# Fitting a nanobody to glutaredoxin-related protein 5

The surface this nanobody covers brings together a loop bearing a tryptophan, a short stretch of strand and neighbouring helices, where nonpolar side chains lie among charged ones. It belongs to mitochondrial glutaredoxin-related protein 5 from Pancrustacea.

Target sequence: MAGLIRQVFRSNFTQRLPVALAQSHRFFSAEGNAPQTFTKEVLQKLVNTNKVVVFMKGNPEAPRCGFSNAVVQILRMHGVQYDAHDVLQSDELREKIKEFSEWPTIPQVFINGEFVGGCDILLQIHQSGDLIEELKKVGIESLLLQEANETDNKKEGK

Starting nanobody, 121 residues: QVQLQESGGGLVQPGGSLRLSCAASGFTFSKADMSWVRQAPGEGREWVSSIMGRFNITWYADSVKGRFTIARDNVKNTLYLLMDSLKSDDTAVYYCAKGGGGPDLGVFRYWGQGTQVTVSS

Predicted starting complex, target first:
Amino acid sequence: MAGLIRQVFRSNFTQRLPVALAQSHRFFSAEGNAPQTFTKEVLQKLVNTNKVVVFMKGNPEAPRCGFSNAVVQILRMHGVQYDAHDVLQSDELREKIKEFSEWPTIPQVFINGEFVGGCDILLQIHQSGDLIEELKKVGIESLLLQEANETDNKKEGK
Amino acid sequence: QVQLQESGGGLVQPGGSLRLSCAASGFTFSKADMSWVRQAPGEGREWVSSIMGRFNITWYADSVKGRFTIARDNVKNTLYLLMDSLKSDDTAVYYCAKGGGGPDLGVFRYWGQGTQVTVSS
């Protein structure tokens, strides 16, 4: 499963201008005696901040594990803009997001505020085409669908 | 308010089959990932199998792969474990749990009371 993704990533993607992250200052230290707390309510808001939200090790430009990198590459292939949260910046976030999703591993992908899976699940639904359908449900047209339609139109137009 | 209730356990001979059921309420079953976990006498809990709510993707512990099948019925809000080719090592209390799979049991907050499966000659 994993080896096929690496070969595909040698393709023609030479330029990208995604604004995957809007904020350069993700983390603010609280000056009070109450530490930042990742309650269910806080995490619910966090996963609702964008149509696609990812919790990963590292960030999209520097993933810190192969599983997080695979999620980044799959989402790039589909042209998806998303919010990414680096769980290595907070042990509490890392543990609380697992409790929130009831899923024991990182990365974790949320679409429209609902947990859809980690690396293995995202890869499976990418390969089956279900990810294109999930993205459609939230108004995102995958680049892979656009490329397929353009190819079919060329064949039919001639 | 999440409730999980297992049933269908019993005594069976080696090579036999059983179907376990878990009736679920208090959450949107069709969207929830679900798991089976077992505990043999005198041992810790062992993850058995999981099924996703959204995609019907399943996975299994190596010890049961090819013999057990996890399934769900979203109309009846019921999780199943179909166990074939049972061995004495499968003797355990089987628990239904809300959440996705893998050996890390610490993420499971909601558990049923369990149903006993005994495989003996």
């Amino acid at each position: 499963m994993a080896g096929l993704i690496r070969q595909v990533f040698r393709s023609n993607f030479t330029q990208r201008l995604p604004v995957a992250l809007a904020q350069s200052h993700r983390f603010f230290s609280a000056e009070g005696n109450a530490p930042q707390t990742f309650t269910k309510e806080v995490l619910q808001k966090l996963v609702n901040t964008n149509k696609v939200v990812v919790f990963m090790k590292g960030n999209p430009e520097a993933p810190r594990c192969g599983f997080s990198n695979a999620v980044v590459q799959i989402l790039r292939m589909h042209g998806v803009q998303y919010d990414a949260h680096d769980v290595l910046q907070s042990d509490e976030l890392r543990e609380k997001i697992k409790e929130f999703s009831e899923w024991p591993t990182i990365p974790q992908v949320f679409i429209n505020g609902e947990f859809v899976g980690g690396c293995d699940i995202l890869l499976q639904i990418h390969q089956s085409g279900d990810l294109i359908e999930e993205l459609k449900k939230v108004g995102i047209e995958s680049l892979l669908l656009q490329e397929a339609n353009e190819t079919d139109n060329k064949k039919e137009g001639k | 308010q999440v409730q999980l209730q297992e049933s269908g356990g019993g005594l069976v001979q080696p090579g036999g089959s059983l179907r376990l059921s878990c009736a679920a309420s208090g959450f949107t079953f069709s969207k929830a990932d679900m798991s089976w976990v077992r505990q043999a006498p005198g041992e810790g809990r062992e993850w058995v199998s999981s099924i996703m709510g959204r995609f019907n993707i399943t996975w299994y512990a190596d010890s049961v792969k090819g013999r057990f099948t996890i399934a769900r019925d979203n109309v009846k809000n019921t999780l199943y474990l179909l166990m074939d080719s049972l061995k004495s090592d499968d003797t355990a209390v089987y628990y239904c749990a809300k959440g996705g799979g893998g050996p890390d049991l610490g993420v499971f907050r909601y558990w049923g009371q369990g149903t006993q499966v005994t495989v003996s000659s």

All structures and binding effects here are computed estimates, and only experiments could confirm them. Each variant makes one substitution in the parent sequence, meaning the best design so far. Residues are numbered sequentially along each chain, not by an antibody scheme, and the nanobody's binding loops are called CDR1, CDR2 and CDR3.

## CDR3 and the target's tryptophan loop

Imagine a binder that differs from the parent sequence only by G101V, in CDR3. How would its affinity compare?

Result: Predicted affinity is far lower. Binder G101 only grazes target W103 and P104, and with valine there the model cannot settle on a binding arrangement. Glycine fits tight spaces and allows backbone shapes that a branched residue resists, so the loop may need either that room or that freedom. Glycine stays.

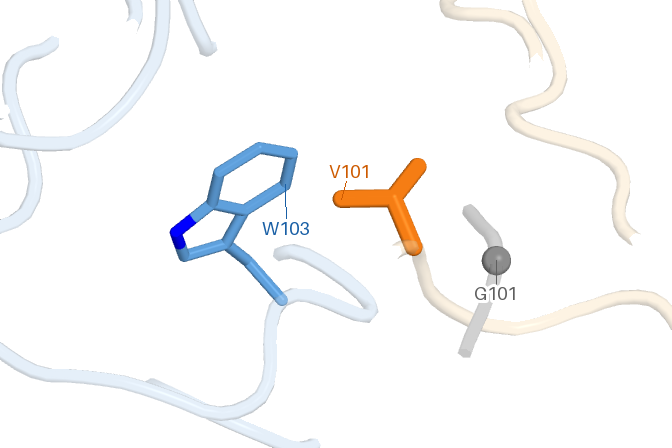
Binder G101V beside target W103, with the old residue in gray, the new side chain in orange and the target in blue. Only one of the repeated predictions is pictured each time, with dashes for its possible hydrogen bonds; a bond that most other predictions lack is treated as absent in the text.

What is the net effect on binding of V107G, further along CDR3?

Result: A large net loss is predicted. Binder V107 rests against target K98, E102, W103 and P104, whereas the glycine variant cannot be placed reliably. Removing the side chain probably leaves a gap against the target's loop and may also loosen CDR3. Valine is kept.

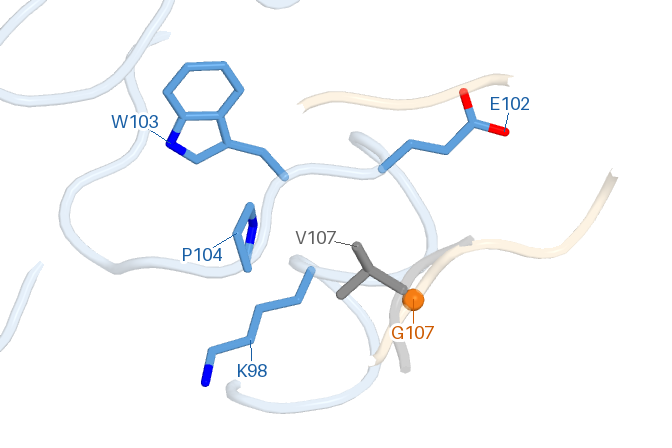
Binder V107G, overlaid on the parent's pose, with target K98, E102, W103 and P104.

## The acidic edge

Statement: K31H, in CDR1, would impair recognition of the target. True?

Result: True, recognition is predicted to suffer. Binder K31 lies against target E114 and forms a salt bridge with it, a pairing of opposite charges. The histidine variant yields no dependable structure of the complex. Histidine is shorter and mostly uncharged at neutral pH, so it probably cannot maintain that pairing. Lysine remains.

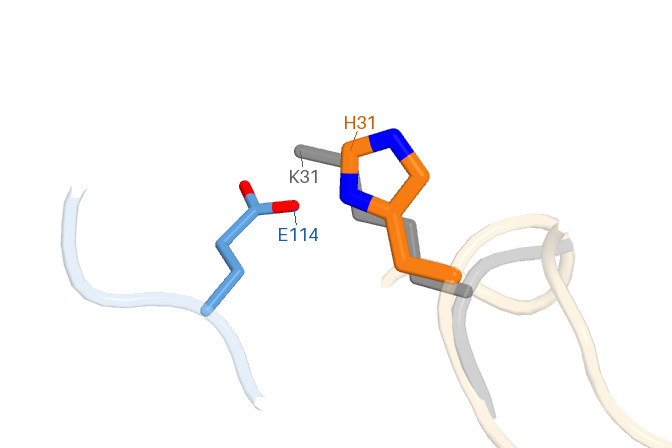
Binder K31H next to target E114.

How does R54H, in CDR2, look for binding?

Result: Poor, with a steep drop in predicted binding. Binder R54 forms salt bridges with target E114 and E134 and leans on V116. With histidine, the binder's placement becomes uncertain. The likely cost is the loss of a long, positively charged side chain in acidic surroundings, and the parent keeps its arginine.

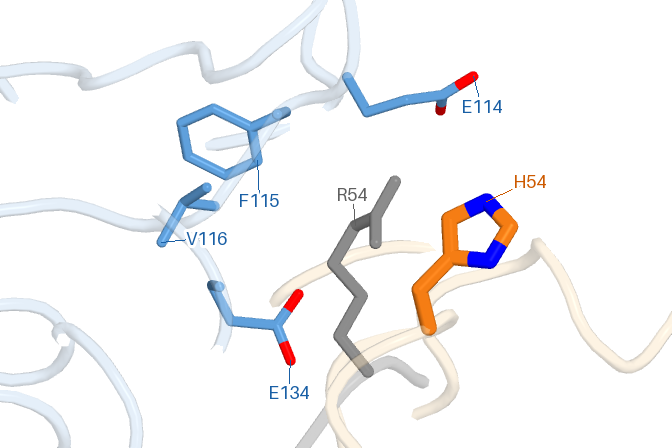
Binder R54H with target E114, F115, V116 and E134.

## Around target W103 and I121

Suppose the only change to the parent sequence is D33T, in CDR1. How would affinity compare?

Result: Predicted affinity is higher, and D33T joins the parent sequence. Binder D33 just brushes target W103 and F115, and T33 just brushes W103, so the local contacts explain little. Elsewhere, binder R109 gains a salt bridge with target E99. Removing a negative charge near an aromatic patch with acidic neighbours may help, though that is an inference.

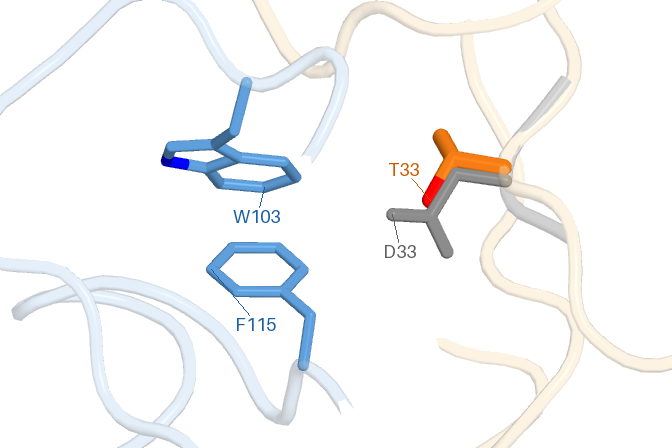
Binder D33T near target W103 and F115.

What does M52F, in CDR2, do to binding on balance?

Result: A net gain is predicted, and M52F is carried forward alongside D33T. Binder M52 contacts target I121, while F52 keeps that contact and also reaches W103, F115, V116 and G117. A nonpolar side chain that is less flexible than methionine plausibly suits this water-avoiding patch, though the wider reach need not be the cause.

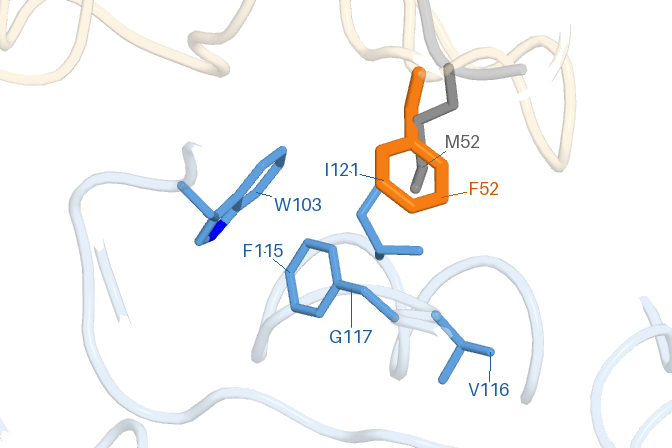
Binder M52F among target W103, F115, V116, G117 and I121.

Statement: F52Y, at the same position, would impair recognition. True?

Result: True, and the predicted damage is large. Binder Y52 still touches target V116 and I121 and makes hydrogen bonds to the backbone of F115 and V116. However, it gives up the packing that F52 has with target W103, F115 and G117, and binder R54 comes away from target V116.

Tyrosine differs only by a hydroxyl group. Accommodating that polar group seems to shift the ring, at a cost the hydrogen bonds do not repay. F52 stays.

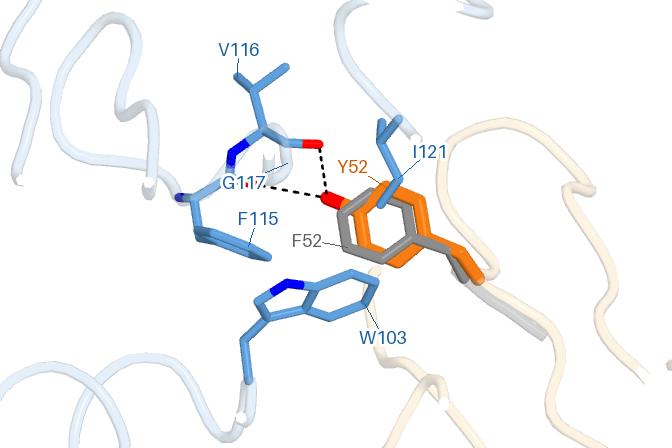
Binder F52Y with target W103, F115, V116, G117 and I121.

What is the outlook for binding with W59L, in CDR2?

Result: Poor, as modelled binding weakens. Binder W59 lies against target W103 and I121, but L59 makes only glancing contact with W103 and D120. Leucine is also nonpolar, yet it appears too small to span the surface that tryptophan's broad ring covers. The substitution is dropped.

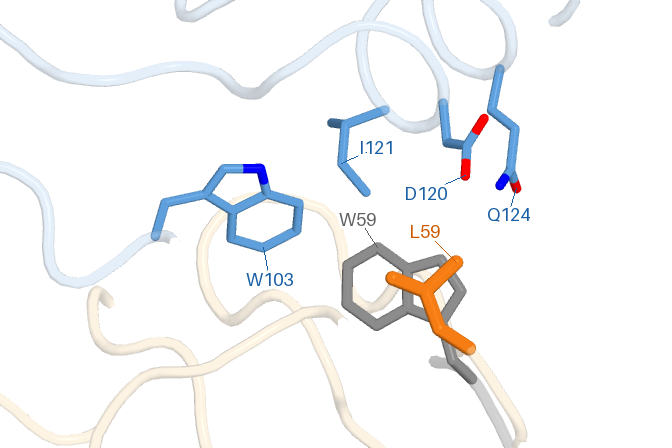
Binder W59L near target W103, D120, I121 and Q124.

Picture the parent sequence with just I57V, also in CDR2. Where would its affinity stand?

Result: Lower than the parent's, by prediction. Binder I57 touches target I121 and Q124, while V57 retains only Q124. Valine is one carbon smaller, and that carbon seems to supply a useful nonpolar contact with the target's helix. Isoleucine is retained.

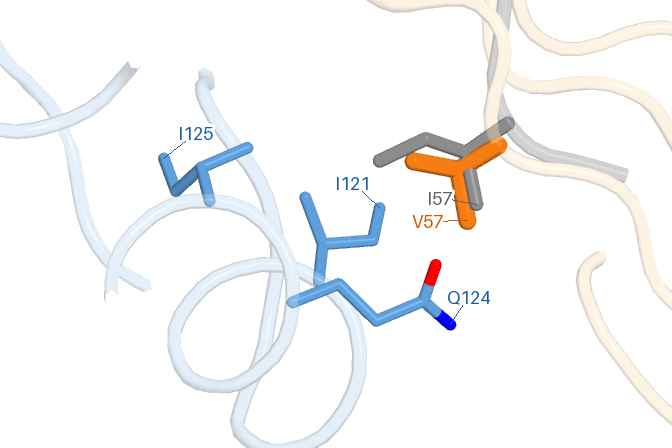
Binder I57V beside target I121, Q124 and I125.

What is the net effect of altering the parent sequence to give the F52I variant?

Result: Essentially no net effect is predicted, so F52 remains. Binder I52 contacts target W103 and I121 but lacks phenylalanine's reach to F115, V116 and G117. The surroundings adjust too. Binder K31 gains packing against target E114 and binder W59 against target D120, while binder R54 loses it with target V116 and binder F55 with target I121.

These shifts may offset one another. They also suggest that position 52 can do without an aromatic ring if it offers compact nonpolar bulk against target W103 and I121.

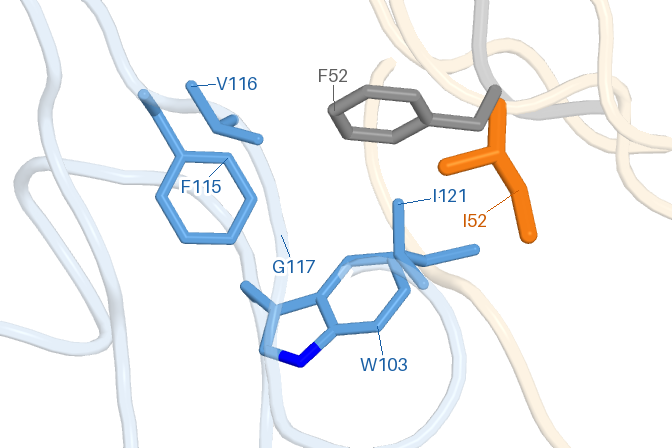
Binder F52I among target W103, F115, V116, G117 and I121.

## Along the target's helices

Statement: R109K, in CDR3, would impair recognition of the target. True?

Result: Not true, since recognition is predicted to hold steady. In the current parent, binder R109 only skims target E99, whereas K109 settles against it and forms a salt bridge. Charge pairs at the edge of an interface often earn little because water competes for both partners, which may be the case here. The parent keeps R109.

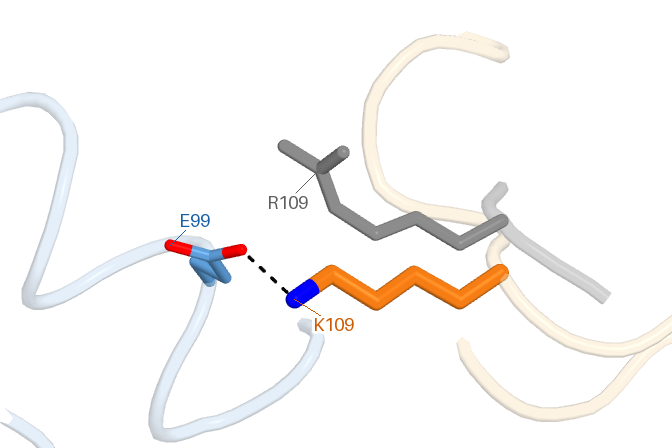
Binder R109K next to target E99.

How does F55V, in CDR2, look for binding?

Result: Poor, with computed binding deteriorating sharply. Binder F55 nestles against target V116, I121, I125 and E134, where strand meets helices. No trustworthy arrangement emerges for the valine variant. A small branched side chain probably cannot fill the space the ring occupies, so F55 is kept.

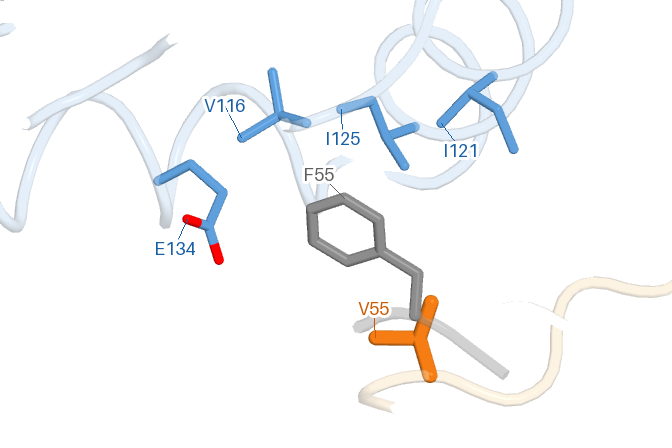
Binder F55V, overlaid on the parent's pose, with target V116, I121, I125 and E134.

Imagine a version that differs from the parent sequence only by I57H. How would its affinity compare?

Result: Expected affinity is lower. Like isoleucine, binder H57 touches target I121 and Q124, and it adds a hydrogen bond to Q124, so the contacts alone do not explain the decline. Taken with I57V, this suggests that the position needs both sufficient reach and nonpolar character. I57 stays.

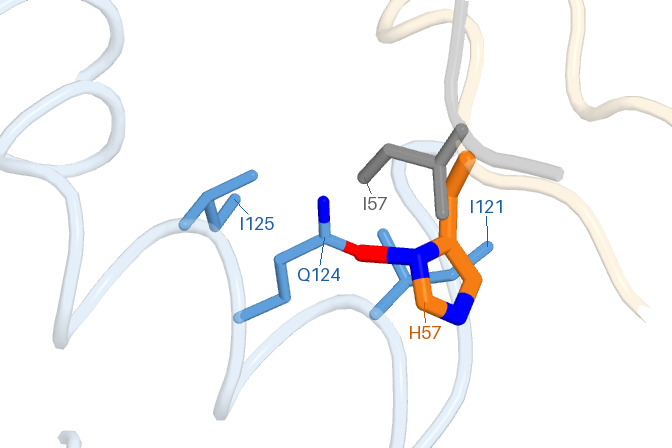
Binder I57H beside target I121, Q124 and I125.

On balance, what happens to binding with F55R?

Result: A large net loss is predicted. Binder R55 lies against target D130 and E134 and forms salt bridges with them, but it abandons phenylalanine's contacts with V116, I121 and I125. As with F55V, the likely problem is leaving that nonpolar patch poorly covered, and matching nearby charges does not appear to compensate. The parent is unchanged.

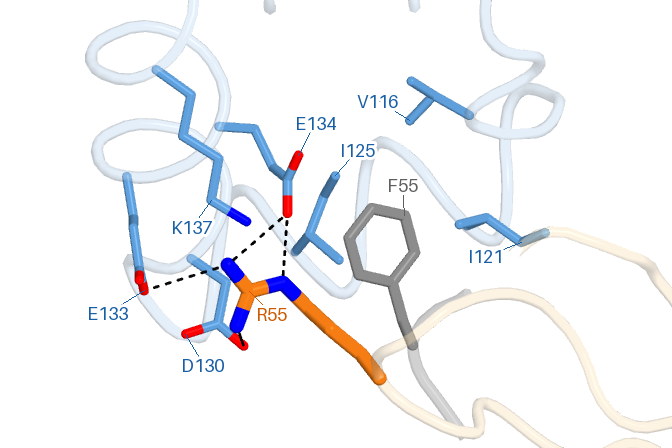
Binder F55R with target V116, I121, I125, D130, E133, E134 and K137.

## The base of CDR3 and the CDR2 turn

Statement: K98N, in the binder's CDR3, would impair recognition. True?

Result: True, weaker recognition is predicted. Binder K98 rests on target E102 and forms a salt bridge with it, while N98 scarcely reaches it. Binder L105 gains contact with target P104 and binder R109 with target E102, but binder F52 loses target G117 and binder D104 loses target P104. The rearrangement apparently cannot replace the missing charge pair, and lysine stays.

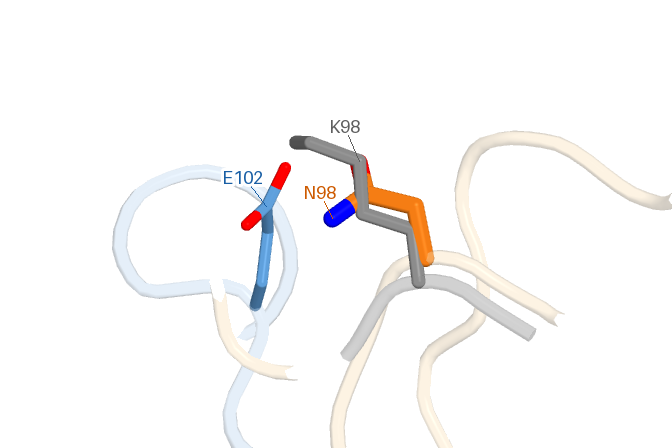
Binder K98N next to target E102.

How does G53I, in CDR2, look for binding?

Result: Promising, as predicted binding improves, and G53I enters the parent sequence. Neither G53 nor I53 of the binder holds a consistent contact with the target. Next door, binder R54 even loses its salt bridge with target E114 and its packing against V116. The contacts do not account for the gain, though isoleucine might restrict CDR2 to a helpful shape.

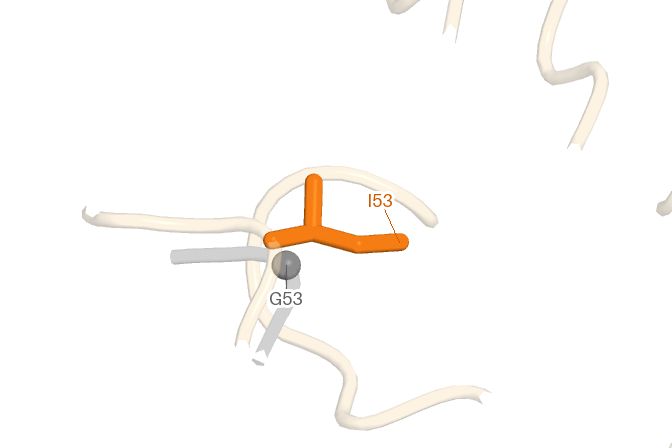
Binder G53I, with no target residue near enough to be drawn.

## What this surface asks of a binder

The best design overall combines D33T, M52F and G53I. It is predicted to bind far better than the starting nanobody, and its interface is modelled with confidence.

Final sequence: QVQLQESGGGLVQPGGSLRLSCAASGFTFSKATMSWVRQAPGEGREWVSSIFIRFNITWYADSVKGRFTIARDNVKNTLYLLMDSLKSDDTAVYYCAKGGGGPDLGVFRYWGQGTQVTVSS

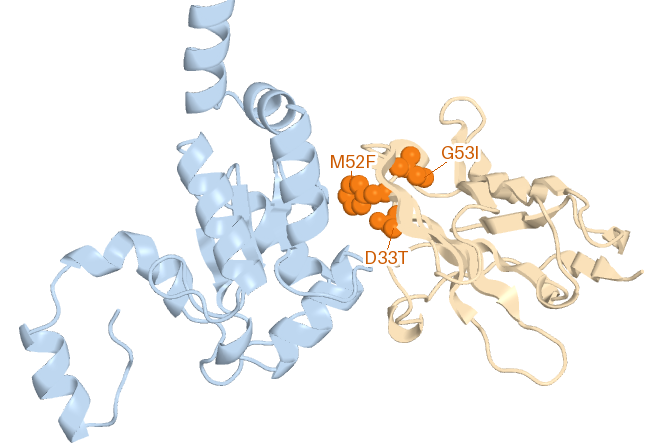
The whole final complex, with the target in pale blue, the binder in pale orange and the side chains introduced by D33T, M52F and G53I as orange spheres.

The predictions favor a nonpolar core supplied by CDR2, covering target W103, V116, I121 and I125. In the binder, that means phenylalanine or isoleucine at 52, a large nonpolar ring such as phenylalanine at 55, isoleucine at 57 and tryptophan at 59.

Around that core, they favor long, positive side chains facing the target's glutamates: binder K31 with target E114, binder R54 with target E134 and binder K98 with target E102. Binder position 109 accepts arginine or lysine. Against the target's tryptophan loop, the binder does best with glycine at 101 and valine at 107. Binder G100 also makes a backbone hydrogen bond with target E102, and binder D104 touches target P104, though neither position is varied here. Threonine is preferred to aspartate at binder position 33, and isoleucine to glycine at 53, for less certain reasons.

The predictions argue against shrinking the binder's side chains at 55, 57, 59 or 107, removing its positive charge at 31, 54 or 98, or adding bulk at 101. They also disfavor polar replacements at 52, 55 and 57, where modelled binding falls even when the new side chain finds a hydrogen bond or a salt bridge.